Scientist: Which surface does this antibody Fv cover on the bacterial 2-oxoglutarate carboxylase large subunit?

The target sequence is: MSEIIVAPMPGKVIKILVNVGDQVKEDDEIMILEAMKMENSIFCTATGPIQEIRIKEGDSVNTDQALFVLG

The starting design is: VH: EVQLVQSGAEVKKPGASVKVSCKASGYTFTDPYMHWVRQAPGQGLEWIGGIIPLYGVTYYRRKFQGRVTMTADTSTSTVYMELSSLRSEDTAVYYCARPGEGDGESIEAFEYWGQGTLVTVSS VL: DVQVTQSPSSLSASVGDRVTITCRSSQSLLSEKGYNRLSWYLHKPGKAPQLLIYDASNRLSGVPDRFSGSGSGTDFTLTISSLQPEDFATYYCLQSRFDRGTFGQGTKVEIK

The predicted pose of the binder on its target:
């Protein structure tokens, strides 16, 4: 089953810290989002390989927007 | 002026839960994080977690995950921290704290602090 | 997890002394925007902690200029150029580059 990691708040993608194929664990830092004039770490909520990255650095995202798909 | 006023001291038995409140005033409550920090007797400061009131987003230190819950009530400008399954080592002064604004950019440092709430866990 | 280590754990000093406290992080605290996310606090028993320095070297408005911070990346220093009676306290650094902040273990500055 695939797991989908979503944005917890609106913001701008500053940095993507993982690549497709990387094995990630729950609580790994996977992205940095600019929100509320701060840099916010986005943590992985599941364990597994990154199958897809649906956003790029510089993108604006909304709450609950899909960011990553894990396999 | 920014003010953070916490609820009063609590005495609890092991296994119980405690819920500490932090009432905020003097700013737009929903915008900044609210953090919780504790200090046990003879120990240093320990960050517990934080909440973004506008979005209900919480971050917890791993050792507290599963035992701590942070919530916000925007209608009363109050953040709550509930710690369950209390142990004697949870005896501490608990502080709420929020980031400052610095010199026009947000700072990620705790400029404003509540007065502290002593929680004592004893049999 | 990011580890943050302060040195020394305690020291004894006299009014007028120069005091130096160091903080070392297991990972670089330089953010993507170029800020060193390390802050310094003063803490006295019975009082809330007080922010002194943010982003490694920026003194908070109202903090006396005898307090200064320096460093970048993983190594940071708080300096008190001439210790005053009100400066006897415990000092903490905090890393906030990573969202699960980490305090150093503290440095107690005691009167000699």
């Amino acid at each position: 089953m695939s797991e989908i990691i979503v944005a917890p708040m609106p913001g701008k993608v500053i940095k993507i810290l993982v690549n497709v194929g990387d094995q990630v664990k729950e609580d790994d830092e996977i992205m940095i989002l600019e929100a509320m004039k701060m840099e916010n770490s986005i943590f992985c909520t599941a364990t597994g390989p990154i199958q897809e990255i649906r956003i790029k650095e510089g993108d604006s995202v909304n709450t609950d927007q899909a960011l990553f798909v894990l396999g | 002026e920014v003010q953070l006023v916490q609820s009063g001291a609590e005495v609890k038995k092991p296994g119980a839960s405690v819920k500490v409140s932090c009432k905020a005033s003097g700013y737009t409550f929903t915008d900044p994080y609210m953090h919780w920090v504790r200090q046990a007797p003879g120990q240093g400061l320990e960050w517990i977690g934080g909440i973004i009131p506008l979005y209900g987003v919480t971050y917890y230190r791993r050792k507290f995950q599963g035992r701590v819950t942070m919530t916000a009530d925007t209608s009363t400008s109050t953040v709550y921290m509930e710690l369950s399954s209390l142990r004697s080592e949870d005896t501490a002064v608990y502080y709420c704290a929020r980031p400052g604004e610095g010199d026009g950019e947000s700072i990620e440092a705790f400029e404003y602090w509540g007065q502290g709430t002593l929680v004592t866990v004893s049999s | 997890d990011v580890q943050v280590t302060q040195s020394p754990s305690s020291l004894s000093a006299s009014v007028g002394d120069r005091v130096t406290i160091t903080c070392r992080s297991s990972q670089s605290l330089l953010s993507e925007k170029g800020y060193n996310r390390l802050s310094w606090y003063l803490h006295k028993p019975g009082k809330a902690p007080q922010l002194l320095i943010y982003d490694a070297s920026n003194r908070l408005s109202g903090v006396p200029d005898r307090f200064s911070g320096s460093g970048s990346g993983t190594d940071f220093t708080l300096t008190i150029s001439s210790l005053q009676p009100e400066d006897f306290a415990t000092y903490y650094c905090l890393q906030s580059r990573f969202d699960r902040g980490t305090f150093g273990q503290g440095t107690k500055v005691e009167i000699k």

Colleague: It covers a methionine-rich patch formed by target Met9, Met36 and Met38, the strand running on to Phe43, and nearby acidic residues. All structures and outcomes here are computed rather than measured. Binder residues carry VH or VL, with sequential numbering along each chain; unlabelled residues are the target's.

Scientist: VH Pro32, in CDR-H1, has no stable target contact. What does P32Y do?

Colleague: It is predicted to be helpful, and this mutant becomes the current lead. The tyrosine only grazes Met36, so contacts hardly explain the gain.

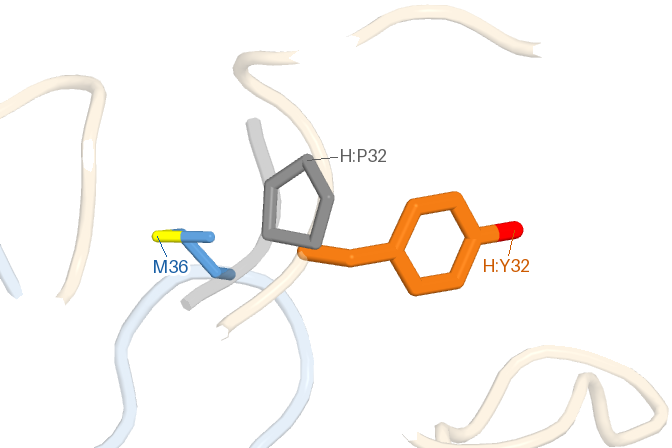
VH P32Y near Met36, with the old side chain gray, the new one orange and target residues blue. These views use one predicted model apiece and draw its polar contacts as dashes; the text counts only contacts that most of the models share.

Scientist: VH Glu108, in CDR-H3, rests against Met38. How about E108Y?

Colleague: Predicted affinity is about unchanged, so the current lead stays. Tyrosine keeps that contact and hydrogen-bonds to the Glu39 backbone, while gains and losses elsewhere may cancel.

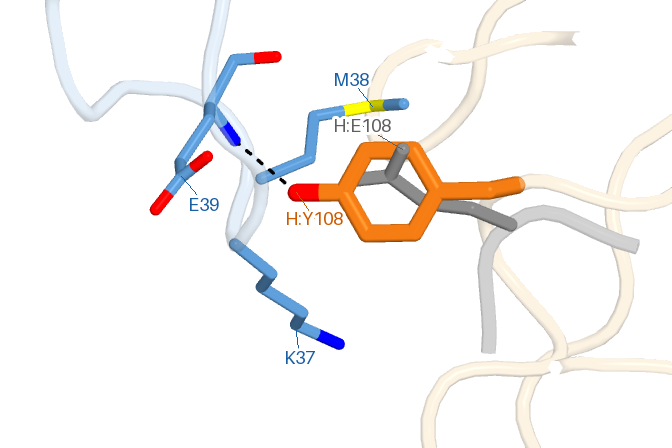
VH E108Y with Lys37, Met38 and Glu39.

Scientist: VH Tyr59 hydrogen-bonds to the Ser41 backbone and lies against Phe43. And Y59A?

Colleague: That is expected to reduce affinity and is dropped. Alanine scarcely reaches Phe43 and cannot make the bond, probably loosening the hold on this strand.

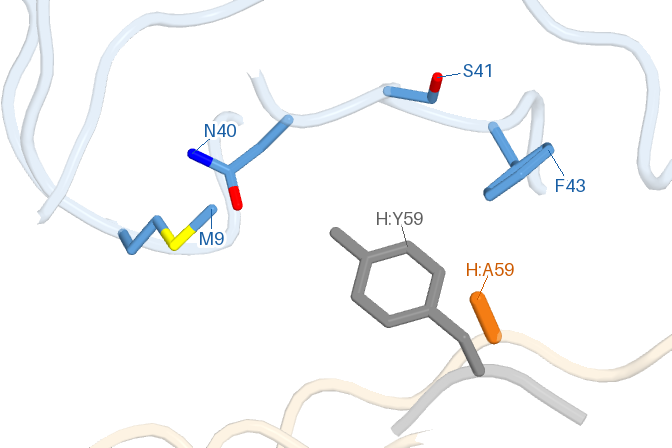
VH Y59A with Met9, Asn40, Ser41 and Phe43.

Scientist: What about VH Y33N, where the tyrosine covers Met38 and hydrogen-bonds to Asn40?

Colleague: It is predicted to be harmful, so tyrosine stays. Asparagine merely brushes Met36, Met38 and Asn40, apparently too short to substitute for the ring.

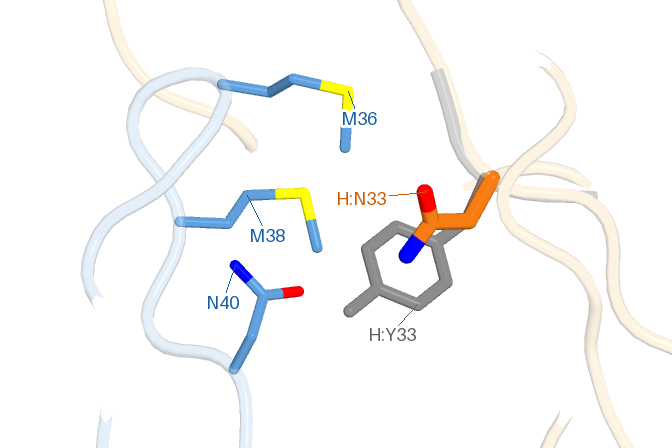
VH Y33N with Met36, Met38 and Asn40.

Scientist: VH Asp31 just skims Met36. How does D31I fare?

Colleague: Expected affinity falls, and the mutant is set aside. Isoleucine also only skims Met36, while VH Tyr55 loses its contact there, suggesting an indirect cost.

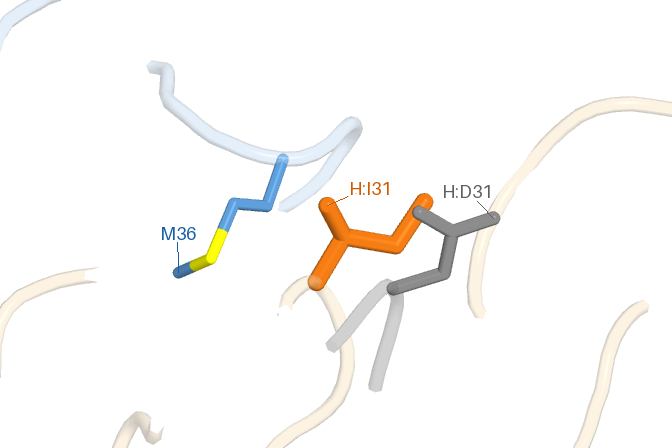
VH D31I beside Met36.

Scientist: VH Val57 sits against Pro8. What happens with V57L?

Colleague: This replacement is predicted to be harmful and is not kept. Leucine still meets Pro8, and the contacts offer no clear explanation.

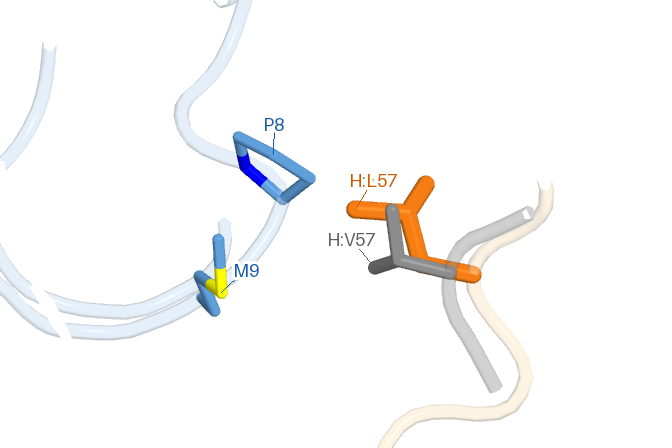
VH V57L with Pro8 and Met9.

Scientist: VH Glu105 has no persistent contact, while VL Arg100 forms a salt bridge with Asp27 and touches Phe43. What of VH E105Y + VL R100M?

Colleague: The pair is expected to reduce affinity greatly and is discarded. No reliable binding arrangement emerges. Losing the salt bridge may matter, but neither replacement is tested alone.

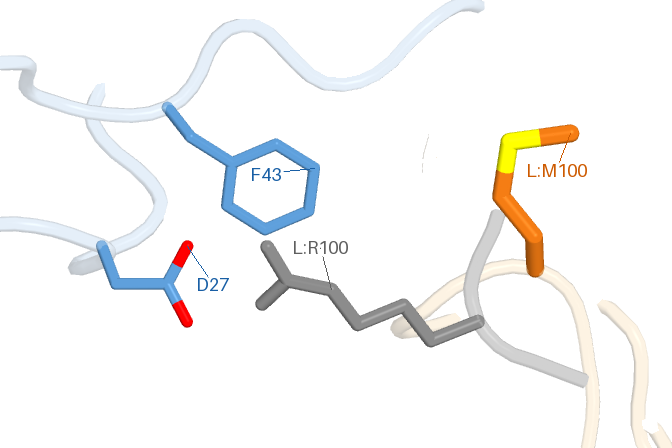
VL R100M, overlaid on the earlier design's pose, with Asp27 and Phe43.

Scientist: VH Tyr55 lies over Met9, Pro10 and Met36. And Y55W?

Colleague: It is predicted to be harmless, without displacing the current lead. Tryptophan keeps those contacts and adds Ala35, so this nonpolar patch seems to accept either ring.

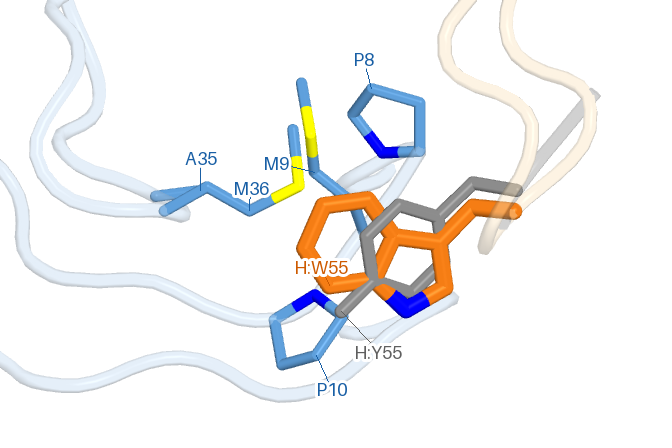
VH Y55W with Pro8, Met9, Pro10, Ala35 and Met36.

Scientist: VH Ser106 touches Met38. VL Asp99 contacts Asn40 and Ser41, hydrogen-bonding to the latter's backbone. What does VH S106I + VL D99T do?

Colleague: It is expected to enhance affinity greatly and becomes the current lead. Isoleucine nestles against Lys37 and Met38, threonine bonds to both backbone and side chain of Ser41, and VL Arg97 gains a salt bridge with Glu29. Added nonpolar contact and less negative charge facing an acidic surface could both contribute, but their shares are unknown.

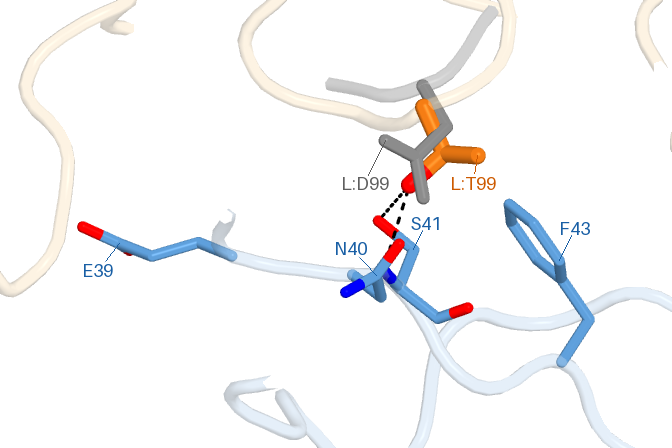
VL D99T with Glu39, Asn40, Ser41 and Phe43.

Scientist: Now VH Asp31 grazes Met36 and VH Tyr59 leans on Phe43. How about VH D31V + Y59E?

Colleague: Together they are predicted to be very harmful, and neither is kept. Both contacts persist, though glutamate may sit poorly beside the nonpolar Phe43. Both positions also suffer from other single replacements, so either could be responsible.

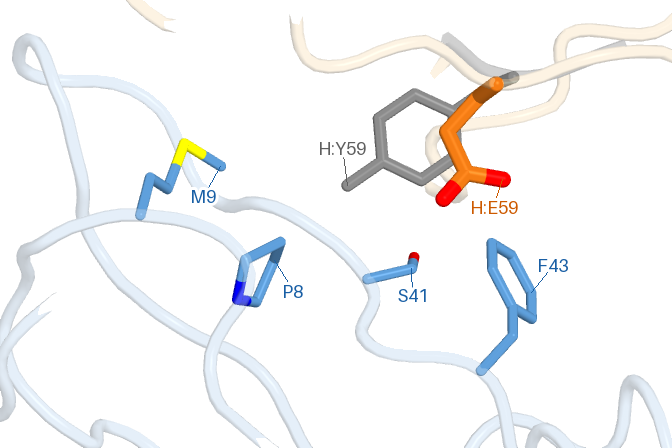
VH Y59E with Pro8, Met9, Ser41 and Phe43.

Scientist: VH Ile52 meets Met9 and Met36, and VL Arg100 engages Asp27 and Phe43. What follows from VH I52T + VL R100F?

Colleague: A large drop in predicted affinity, so the current lead stands. Threonine still meets both methionines and phenylalanine touches Phe43, but the salt bridge is gone. That loss, a hydroxyl amid nonpolar side chains, or both may explain it.

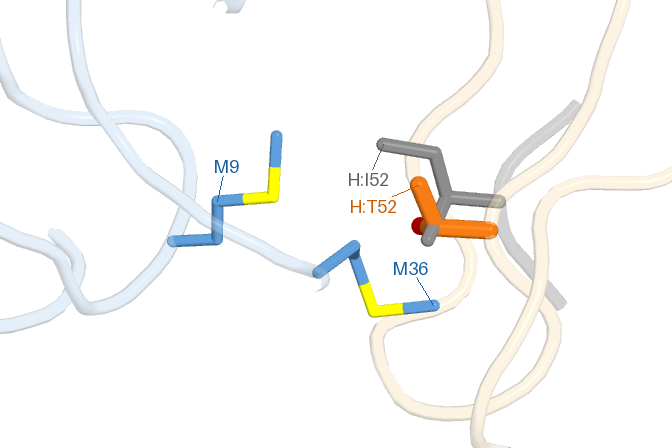
VH I52T with Met9 and Met36.

Scientist: VH Tyr55 covers Met9 and Pro10, while VL Ser31 hydrogen-bonds to Glu39. And VH Y55V + VL S31Y?

Colleague: That mutant is predicted to be very harmful and is dropped. Its placement is too uncertain to read contacts. Valine might cover too little, or tyrosine might crowd Glu39.

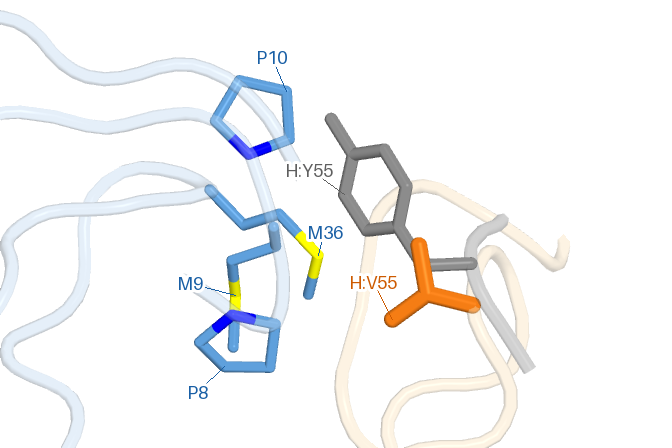
VH Y55V with Pro8, Met9, Pro10 and Met36.

Scientist: VH Leu54 scarcely reaches Met36. Does L54I change anything?

Colleague: It is predicted to be harmless but is not adopted. Isoleucine contacts Met36 more fully, perhaps offset by VL Arg97 losing its bridge to Glu29.

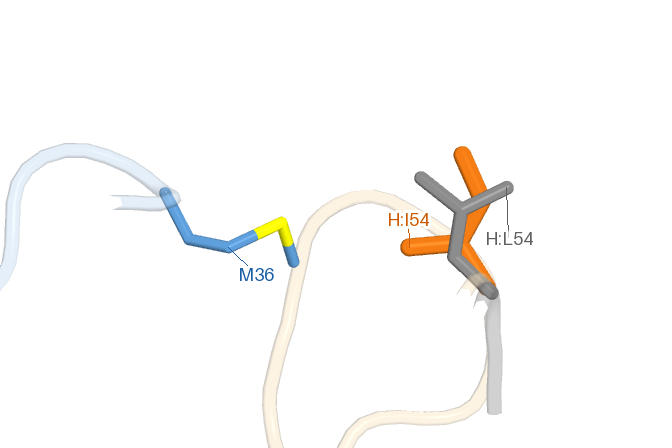
VH L54I beside Met36.

Scientist: VH Glu108 touches Met38. VL Glu32 lies along Ile14, Lys15 and Ile32, its backbone bonding to Glu39. What about VH E108R + VL E32L?

Colleague: It is expected to reduce affinity and is left behind. Arginine keeps Met38 and bonds to the Glu39 backbone; leucine touches Lys15, Ile32 and Glu39. However, VL positions 31 to 33 lose their hydrogen bonds to Glu39, a plausible cause that cannot be assigned to either replacement alone.

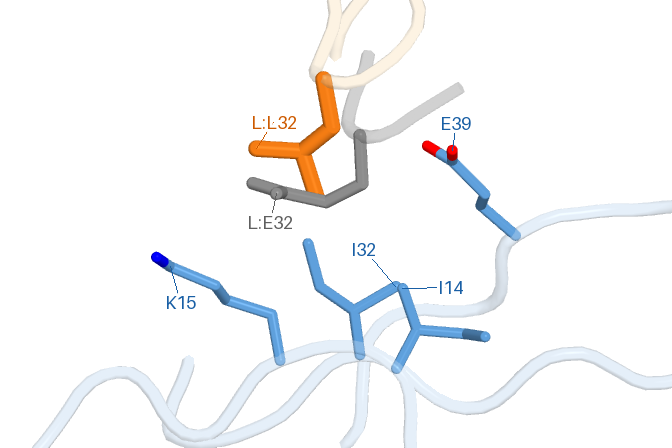
VL E32L with target Ile14, Lys15, Ile32 and Glu39.

Scientist: VL Phe98 rests on Glu29, and its backbone bonds to Ser41. How does F98T fare?

Colleague: Predicted to be helpful, it becomes the current lead. Threonine only brushes Glu29 and Ser41, and the backbone of VL Thr99 takes over the bond. A small polar residue may suit this acidic spot better than a ring.

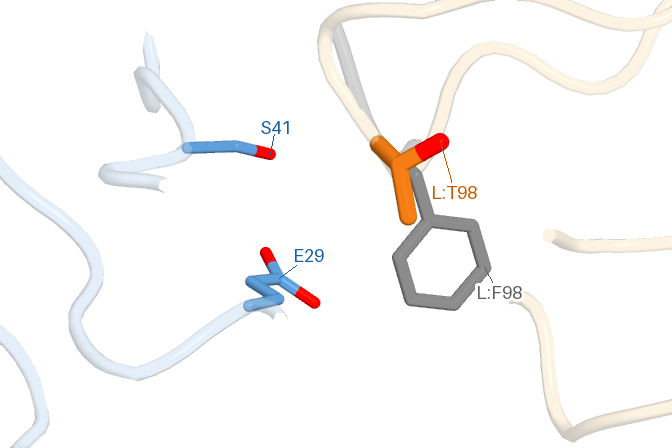
VL F98T with Glu29 and Ser41.

Scientist: VH Glu108 now contacts Met38 and bonds to the Glu39 backbone. And E108V?

Colleague: Expected affinity is much the same, and glutamate stays. Valine keeps only the Met38 contact, suggesting the bond is dispensable.

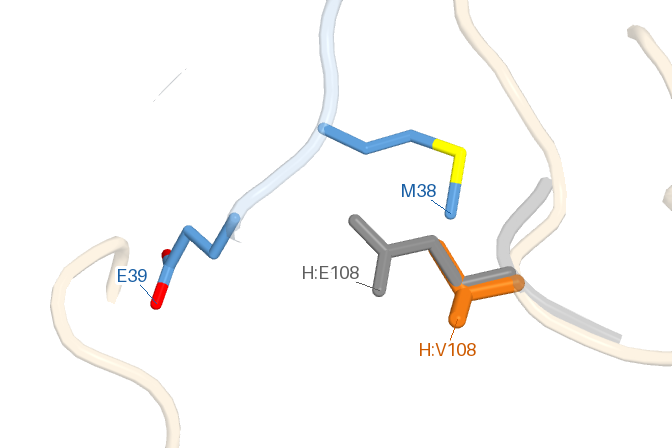
VH E108V with Met38 and Glu39.

Scientist: What about VH V57T, where valine sits against Pro8?

Colleague: It is predicted to be harmless, leaving the current lead in place. Threonine keeps the contact and bonds to the Pro8 backbone. Given leucine's result, a compact shape may matter more than polarity.

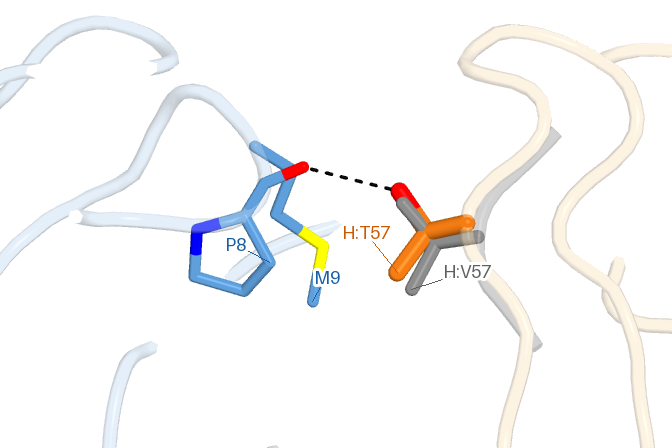
VH V57T with Pro8 and Met9.

Scientist: VL Glu32 touches Ile14 and Lys15, with its backbone bonded to Glu39. What does E32R do?

Colleague: It is expected to reduce affinity and is not kept. Arginine retains those contacts and also lies against Ile32 and Glu39, but brings positive charge near Lys15. Repulsion may be the cost, along with lost hydrogen bonds such as that from VL Ser31 to Glu39.

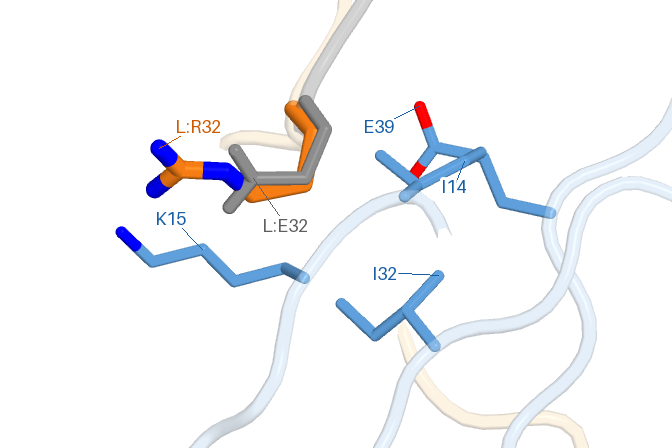
VL E32R with target Ile14, Lys15, Ile32 and Glu39.

Scientist: Which design is best overall?

Colleague: The one carrying VH P32Y + S106I and VL F98T + D99T. Together these are expected to enhance affinity greatly over the start, and the interface is modelled with confidence.

Its sequence is: VH: EVQLVQSGAEVKKPGASVKVSCKASGYTFTDYYMHWVRQAPGQGLEWIGGIIPLYGVTYYRRKFQGRVTMTADTSTSTVYMELSSLRSEDTAVYYCARPGEGDGEIIEAFEYWGQGTLVTVSS VL: DVQVTQSPSSLSASVGDRVTITCRSSQSLLSEKGYNRLSWYLHKPGKAPQLLIYDASNRLSGVPDRFSGSGSGTDFTLTISSLQPEDFATYYCLQSRTTRGTFGQGTKVEIK

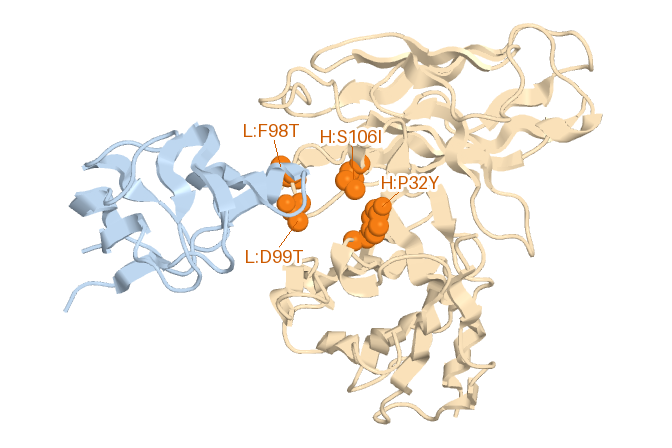
The final complex, with the target pale blue, the binder pale orange and side chains that differ from the start as orange spheres.

Scientist: So what does this target want from a binder?

Colleague: The predictions favor nonpolar cover for its methionines and prolines: tyrosine at VH 33, an aromatic ring at VH 55, a compact residue at VH 57 and, judging from paired replacements, isoleucines at VH 52 and 106. VH Tyr32 and VH Asp31 are preferred despite little contact, while VH 108 tolerates glutamate, tyrosine or valine.

Around Ser41 and Phe43, they favor VH Tyr59 and small polar residues at VL 98 and probably VL 99. Charges should complement the target, with VL Arg100 at Asp27, VL Arg97 at Glu29 and VL Glu32 near Lys15. They argue against shrinking the interface tyrosines, placing positive charge beside Lys15, or disturbing the hydrogen bonds from VL 31 to 33 to Glu39.